# Side-chain substitutions in a minibinder against an HTH hxlR-type protein

The target was an HTH hxlR-type domain-containing protein from Gammaproteobacteria.

Target sequence: MSLYASSTIIGQVLSNNCPSREILEHLTNKWSVLILRCLSEGVHRFNTLYKRIEGISEKMLAQTLKILERDGFVLRTVYPEVPPRVEYQLSIIGAQAAEKINTLIVWIERNLPELIAQQNHSTPSN

Starting minibinder: MTKEEHHRLGKFLEKQLGKARGEDIFLKEELALRKLLGIDDEETKAIAERIPKLMAMQDELIAKLEAYSDDELMAIAAEIREERAQ

Structure prediction before any mutation:
Amino acid sequence: MSLYASSTIIGQVLSNNCPSREILEHLTNKWSVLILRCLSEGVHRFNTLYKRIEGISEKMLAQTLKILERDGFVLRTVYPEVPPRVEYQLSIIGAQAAEKINTLIVWIERNLPELIAQQNHSTPSN
Amino acid sequence: MTKEEHHRLGKFLEKQLGKARGEDIFLKEELALRKLLGIDDEETKAIAERIPKLMAMQDELIAKLEAYSDDELMAIAAEIREERAQ
């Protein structure tokens, strides 16, 4: 039953026209990575994200949140309380994606001194 | 356009985007409150009509800011953050 579907999946991310490549590009954008990392810690408001993510502009944050919401990784909720507020949080699938991305970040951080040392040893003197 | 004029325009557009977003959120919160309280007067209708216009303005500002690179936007953002910290 699923044999055809399995063979269709192989190599799709390497195809320029594959939807999975577009999703990969959205998730691995540096602003996306940082937003997902923040949201993995809990619910955030726009200005809280803006303050926490050094260097991000209003345009970068607004556009990236819109893309992540469209892709289904981020939920935007308007709370009809007094006063009402807008909050962002990970969806269930967004939390799964954020976990995968965080694993990569942690690996980089743990290995950063060694990675820097490899760059210095691999680069001849100026 | 000179590099300086380009930068000033981008900074202006960035500030306008933040202003429009803030007003959009404020009006959406106000509209939600009015709906919760059962208020449906002319002011409530005006708020509801204003929100789509603010959303369109934000989209237009984002589109104009696509003319700026990430590095340019980071520099603009740093200046705005510095101004707000003072």

All structures, and every verdict on whether a substitution strengthened binding, weakened it or left it alone, were computed rather than measured.

## Round 1: L65Y

L65Y, in the binder's second helix, was predicted to be severely damaging. The leucine had rested against target K59, whereas the tyrosine variant could not be placed reliably on the target. Lysine's hydrocarbon stem makes a good partner for an aliphatic side chain, and a larger, rigid ring probably did not fit the same space. The starting design remained the incumbent.

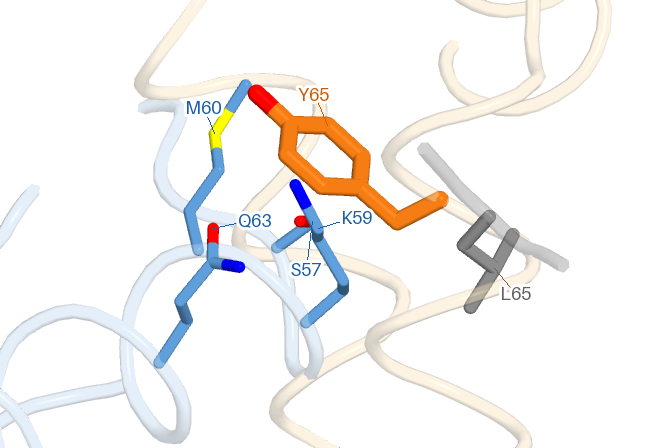
L65Y laid onto the earlier design's pose, with the old side chain in gray, the new one in orange and target S57, K59, M60 and Q63 in blue. Each close-up shows one of several predicted models, with close polar atoms joined by dashes; the discussion ignores those that don't recur across predictions.

## Round 2: E66D

Predicted affinity increased with E66D in helix 2. The glutamate had formed a hydrogen bond with target Q63; the aspartate kept that bond and added a salt bridge to target K59. Both side chains carry the same charge, so the benefit likely came from geometry, with the shorter one holding its carboxylate where it could serve both partners. This variant became the incumbent.

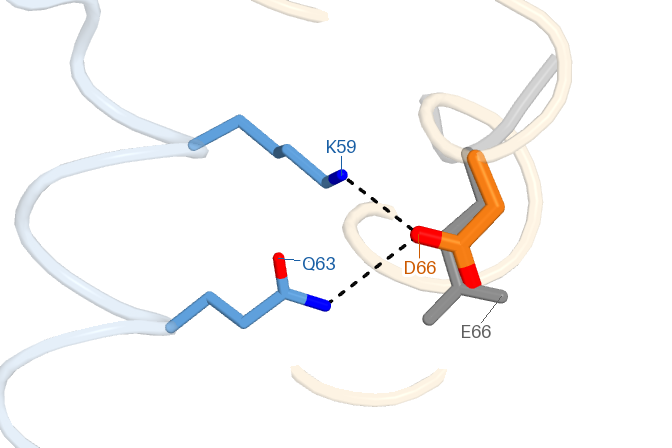
E66D beside target K59 and Q63.

## Round 3: A77M

In helix 3, A77M was predicted to destabilize the complex greatly. The alanine's methyl group had sat against target S57, and with methionine there was no dependable model of the bound state. An alanine in direct contact often marks a place where two proteins approach closely, leaving little room for anything longer. A77 was retained.

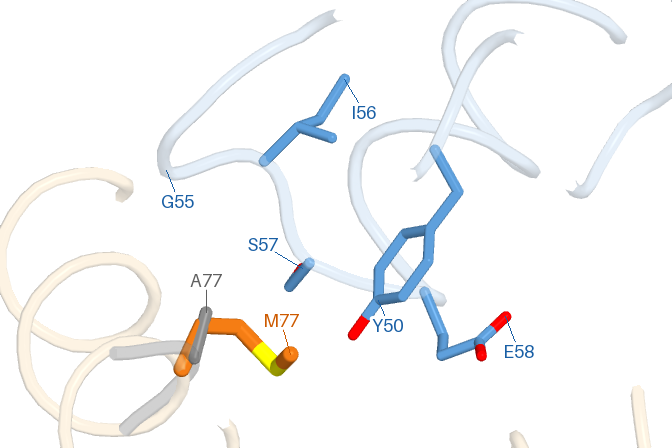
A77M with target Y50, G55, I56, S57 and E58.

## Round 4: Q58E

The predicted effect of Q58E, in helix 2, was positive. Neither the glutamine nor the glutamate made a persistent contact with the target, so direct interactions did not explain the gain. One possibility is that extra negative charge suited a helix facing target K59 and K66. Q58E joined E66D in the incumbent.

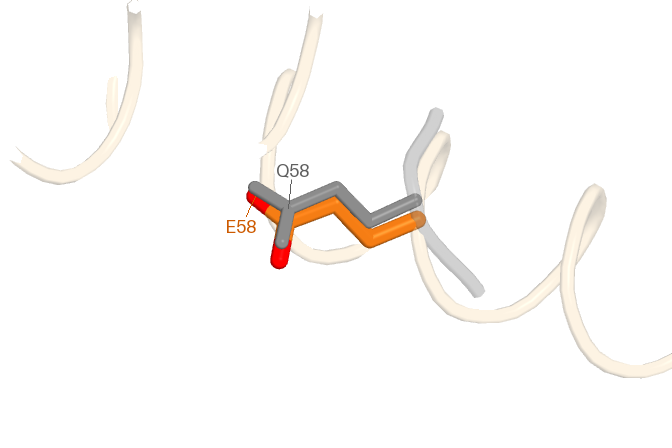
Q58E on the binder, with no target residue near enough to be drawn.

## Round 5: L73M

L73M in helix 3 was predicted to diminish binding sharply. The leucine had leaned on target M60. Methionine kept that contact and also reached target S57, but the neighboring binder residue M74 lost its contact with target G55.

The longer, more flexible side chain may have disturbed the seating of the helix, a reminder that touching more of the target need not mean fitting it better. The incumbent kept L73.

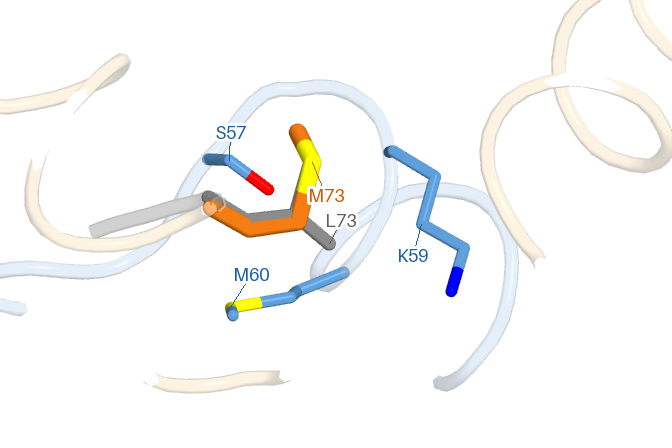
L73M near target S57, K59 and M60.

## Round 6: R21N

Predicted affinity decreased steeply when R21N was made in helix 1. The arginine had lain against target F46 while forming a salt bridge with target E58, and the asparagine variant gave no trustworthy bound arrangement. Being short and neutral, asparagine presumably supplied neither the reach to cover the aromatic ring nor the charge to pair with the acid. The arginine stayed.

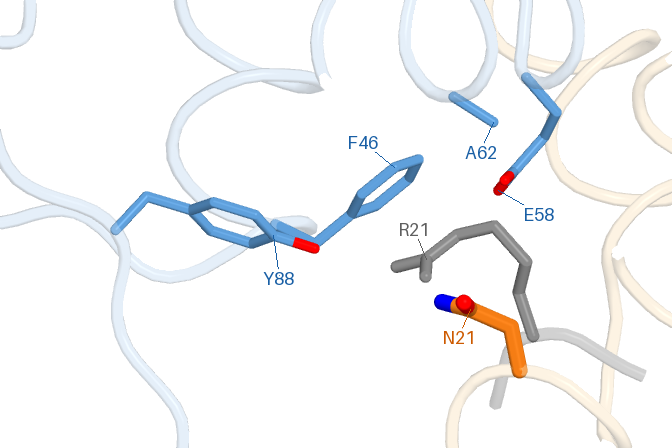
R21N overlaid on the earlier design's pose, with target F46, E58, A62 and Y88.

## Round 7: D70Y

D70Y, in helix 3, had a strongly negative predicted effect. The aspartate had only grazed target K30, W31 and M60, yet tyrosine left the binding mode unresolved. A nearby tryptophan and methionine can make an aromatic residue look attractive, but the ring may have been too bulky here. It also removed a negative charge close to the target lysine. The substitution was dropped.

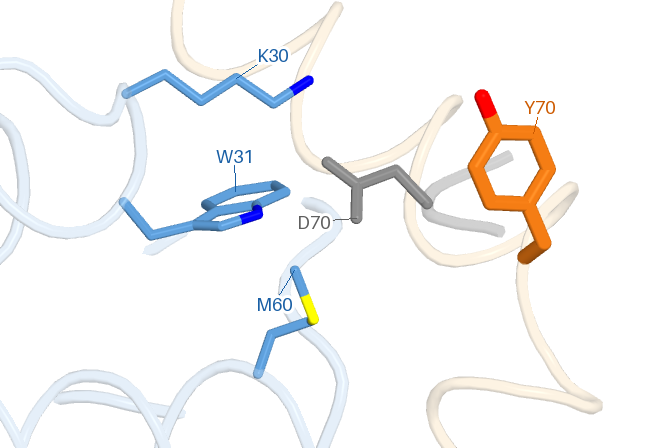
D70Y placed on the earlier design's pose, beside target K30, W31 and M60.

## Round 8: R81Q

Near the end of helix 3, R81Q was predicted to be highly damaging. The arginine had hydrogen-bonded to the backbone of target Y50, I53 and I56 and had also packed against Y50. Glutamine merely brushed Y50 and I56. Elsewhere, binder E14 gained a hydrogen bond to target S57, while binder E29 lost its salt bridge to target R45.

Arginine's guanidinium group can donate hydrogen bonds to several backbone carbonyls at once, a role that the shorter amide apparently could not fill. R81 remained in the incumbent.

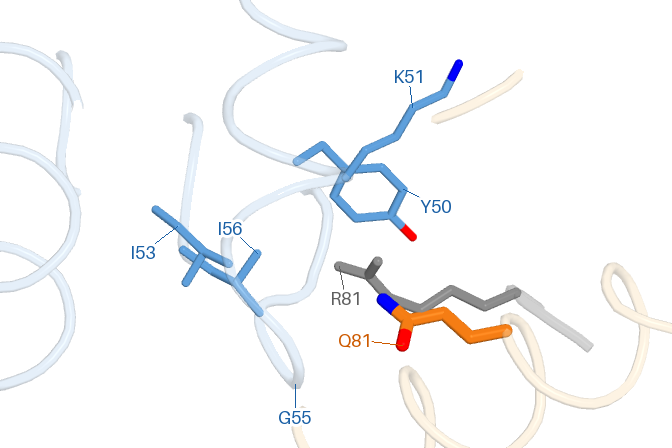
R81Q with target Y50, K51, I53, G55 and I56.

## Round 9: D70F

A large decrease in predicted affinity followed D70F in helix 3. In place of the aspartate's light contacts with target K30, W31 and M60, there was no convincing model of the complex. Phenylalanine is tyrosine without the hydroxyl, so that group was unlikely to have been the main problem in round 7. Ring bulk, loss of the charge, or both could account for the two results. D70 was kept.

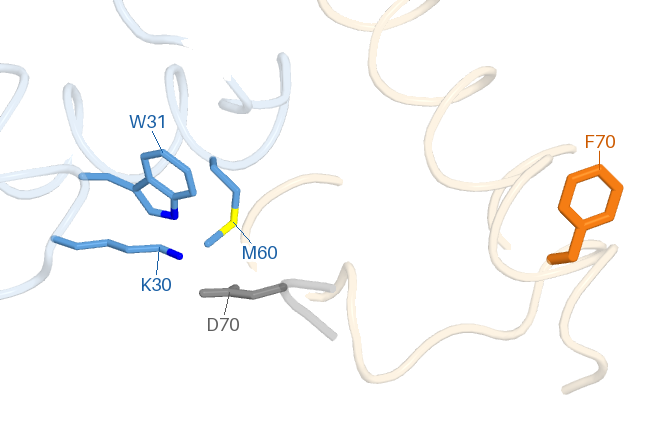
D70F superimposed on the earlier design's pose, with target K30, W31 and M60.

## Round 10: G18R

G18R in helix 1 was predicted to diminish binding. Glycine had made only marginal contact with target E58, whereas arginine packed against that residue, formed a salt bridge with it and hydrogen-bonded to target N47. Binder E14 also gained a hydrogen bond to target S57.

Farther along the helix, however, binder E29 lost its salt bridge to target R45, and binder A32 came away from target P84. Accommodating the arginine may have shifted the helix, costing more at one end than it gained at the other. The incumbent was unchanged.

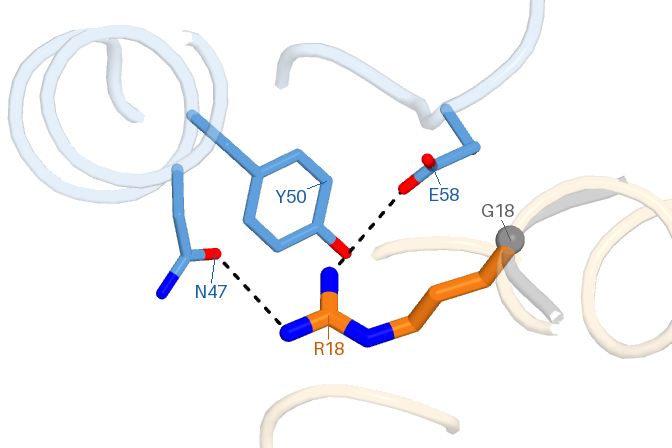
G18R next to target N47, Y50 and E58.

## Round 11: E29V

The helix 1 substitution E29V was predicted to destabilize the complex severely. The glutamate had formed salt bridges with target R45 and R85, nestled against P84, R85 and V86, and hydrogen-bonded to the V86 backbone. No reliable placement emerged for the valine variant.

Valine's side chain can make neither salt bridges nor hydrogen bonds, and its beta branching is less comfortable in a helix. The substitution probably removed an anchor, and it was not carried forward.

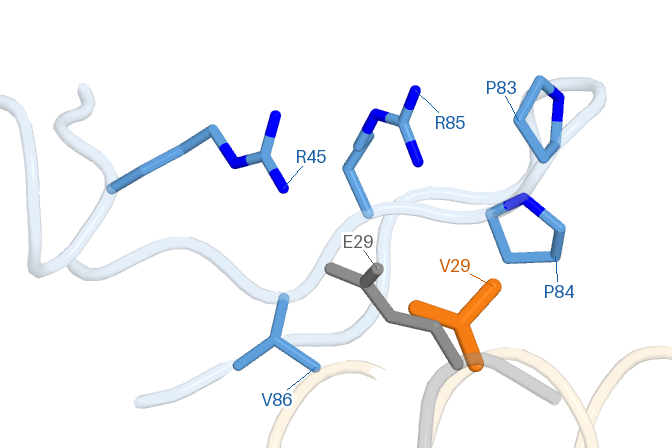
E29V laid onto the earlier design's pose, with target R45, P83, P84, R85 and V86.

## Round 12: D66S

For D66S in helix 2, the predicted effect was negative. The aspartate's salt bridge to target K59 and hydrogen bond to target Q63 gave way to faint contacts with both. Binder R21 also picked up packing against target A62 but lost its salt bridge to target E58.

Taken with round 2, this suggested that a shorter side chain was not sufficient in itself, and that the position favored a carboxylate at aspartate's distance from the helix. D66 stayed.

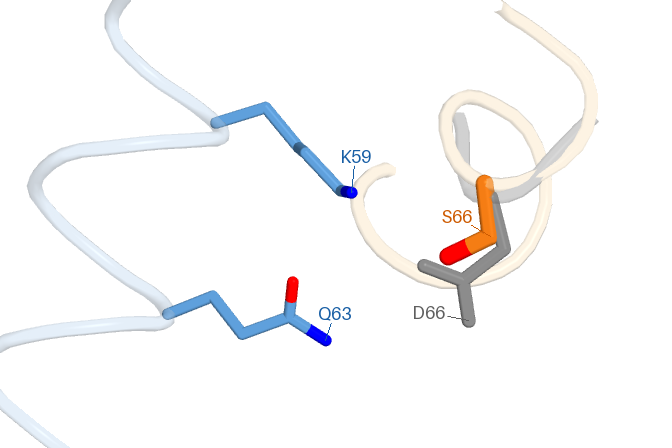
D66S beside target K59 and Q63.

## Round 13: M74W

M74W, in helix 3, was predicted to diminish binding drastically. Methionine had fitted against target W31 and G55, but the tryptophan variant had no well-defined position on the target. A flexible chain can adapt to the surface offered by an aromatic ring and a glycine backbone, which a broad, rigid indole probably could not do. The incumbent retained M74.

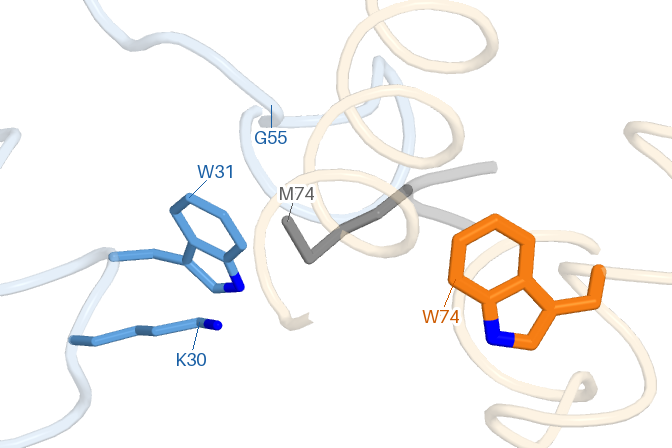
M74W overlaid on the earlier design's pose, with target K30, W31 and G55.

## Round 14: K28S

K28S in helix 1 was predicted to boost binding. The lysine had held its positive charge close to that of target R76, while serine only skimmed target R76 and V86. New salt bridges appeared between binder D24 and target R76 and between binder E58 and target K66, and binder I62 gained contact with target A62.

Since serine itself contributed little contact, the likely benefit was relief of repulsion, which left the target arginine free to pair with a nearby acid. The glutamate introduced in round 4 now had a direct partner as well. K28S was added to the incumbent.

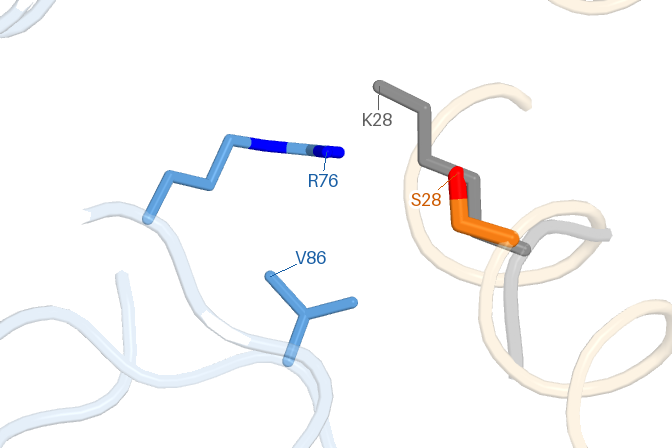
K28S near target R76 and V86.

## Round 15: L65W

With L65W in helix 2, predicted affinity decreased greatly. Leucine had packed along target K59, and the tryptophan variant yielded no credible complex. The result echoed the tyrosine substitution and supported the inference that a large aromatic ring did not fit beside this lysine. L65 was kept.

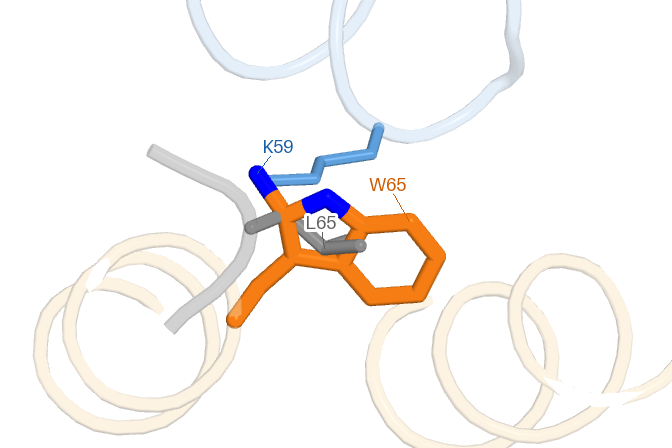
L65W beside target K59.

## Round 16: L65D

L65D, at the same helix 2 position, was predicted to be very damaging. An acid near target K59 might have offered a salt bridge in exchange for the leucine's packing, but the variant could not be positioned with any certainty.

Excess bulk could not explain this result. Together, tyrosine, tryptophan and aspartate suggested that the site needed both leucine's moderate size and its nonpolar surface. The incumbent stood.

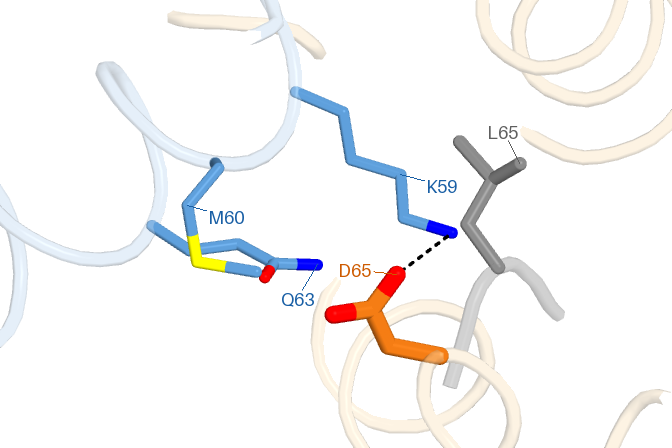
L65D with target K59, M60 and Q63.

## Round 17: D71E

D71E in helix 3 was predicted to be tolerated, leaving binding essentially unchanged. Neither acid had a lasting contact with the target, so lengthening the side chain while keeping its charge presumably mattered little. The incumbent kept D71.

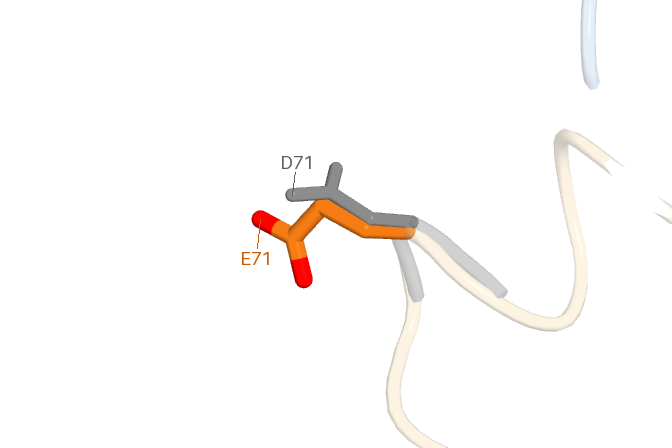
D71E on the binder, with no target residue close enough to be shown.

## The resulting design and what the predictions favored

The best design overall carried K28S, Q58E and E66D. Its predicted binding was far better than that of the starting design, and its interface was modelled with confidence.

Final sequence: MTKEEHHRLGKFLEKQLGKARGEDIFLSEELALRKLLGIDDEETKAIAERIPKLMAMEDELIAKLDAYSDDELMAIAAEIREERAQ

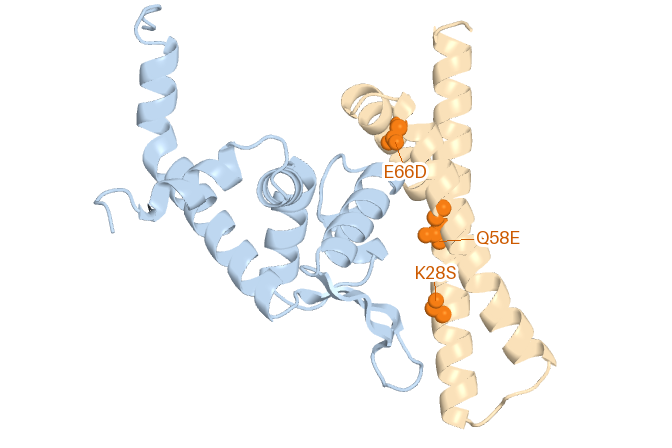
The whole final complex, with the target in pale blue, the binder in pale orange and the side chains that differ from the start as orange spheres.

The predictions favored a binder that met this target's basic residues with acids. In the final model, binder D24 paired with target R76, E29 with target R45, E58 and D59 with target K66, D66 with target K59, and D70 with target K30. Placement seemed to matter as well as charge: position 66 preferred aspartate to glutamate or serine, and the glutamate at 29 also reached the target backbone. At position 28, a small neutral residue was favored over a lysine facing target R76.

Arginine was favored at binder position 21, against target F46, N47 and E58, and at 81, against the backbone of target Y50, I53 and I56. The close packing called for nonaromatic, nonpolar side chains: L65 on target K59, L73 on target M60, M74 on target W31 and G55, and the small A77 on target S57. Binder E14, L17, I25, A32, L33 and I62 also lined the interface, but like D24 and D59 they were never varied.

The predictions argued against aromatic rings at binder positions 65, 70 and 74, aspartate at 65, methionine at 73 or 77, and arginine in place of G18. They also strongly disfavored trading R21, E29 or R81 for shorter, uncharged residues.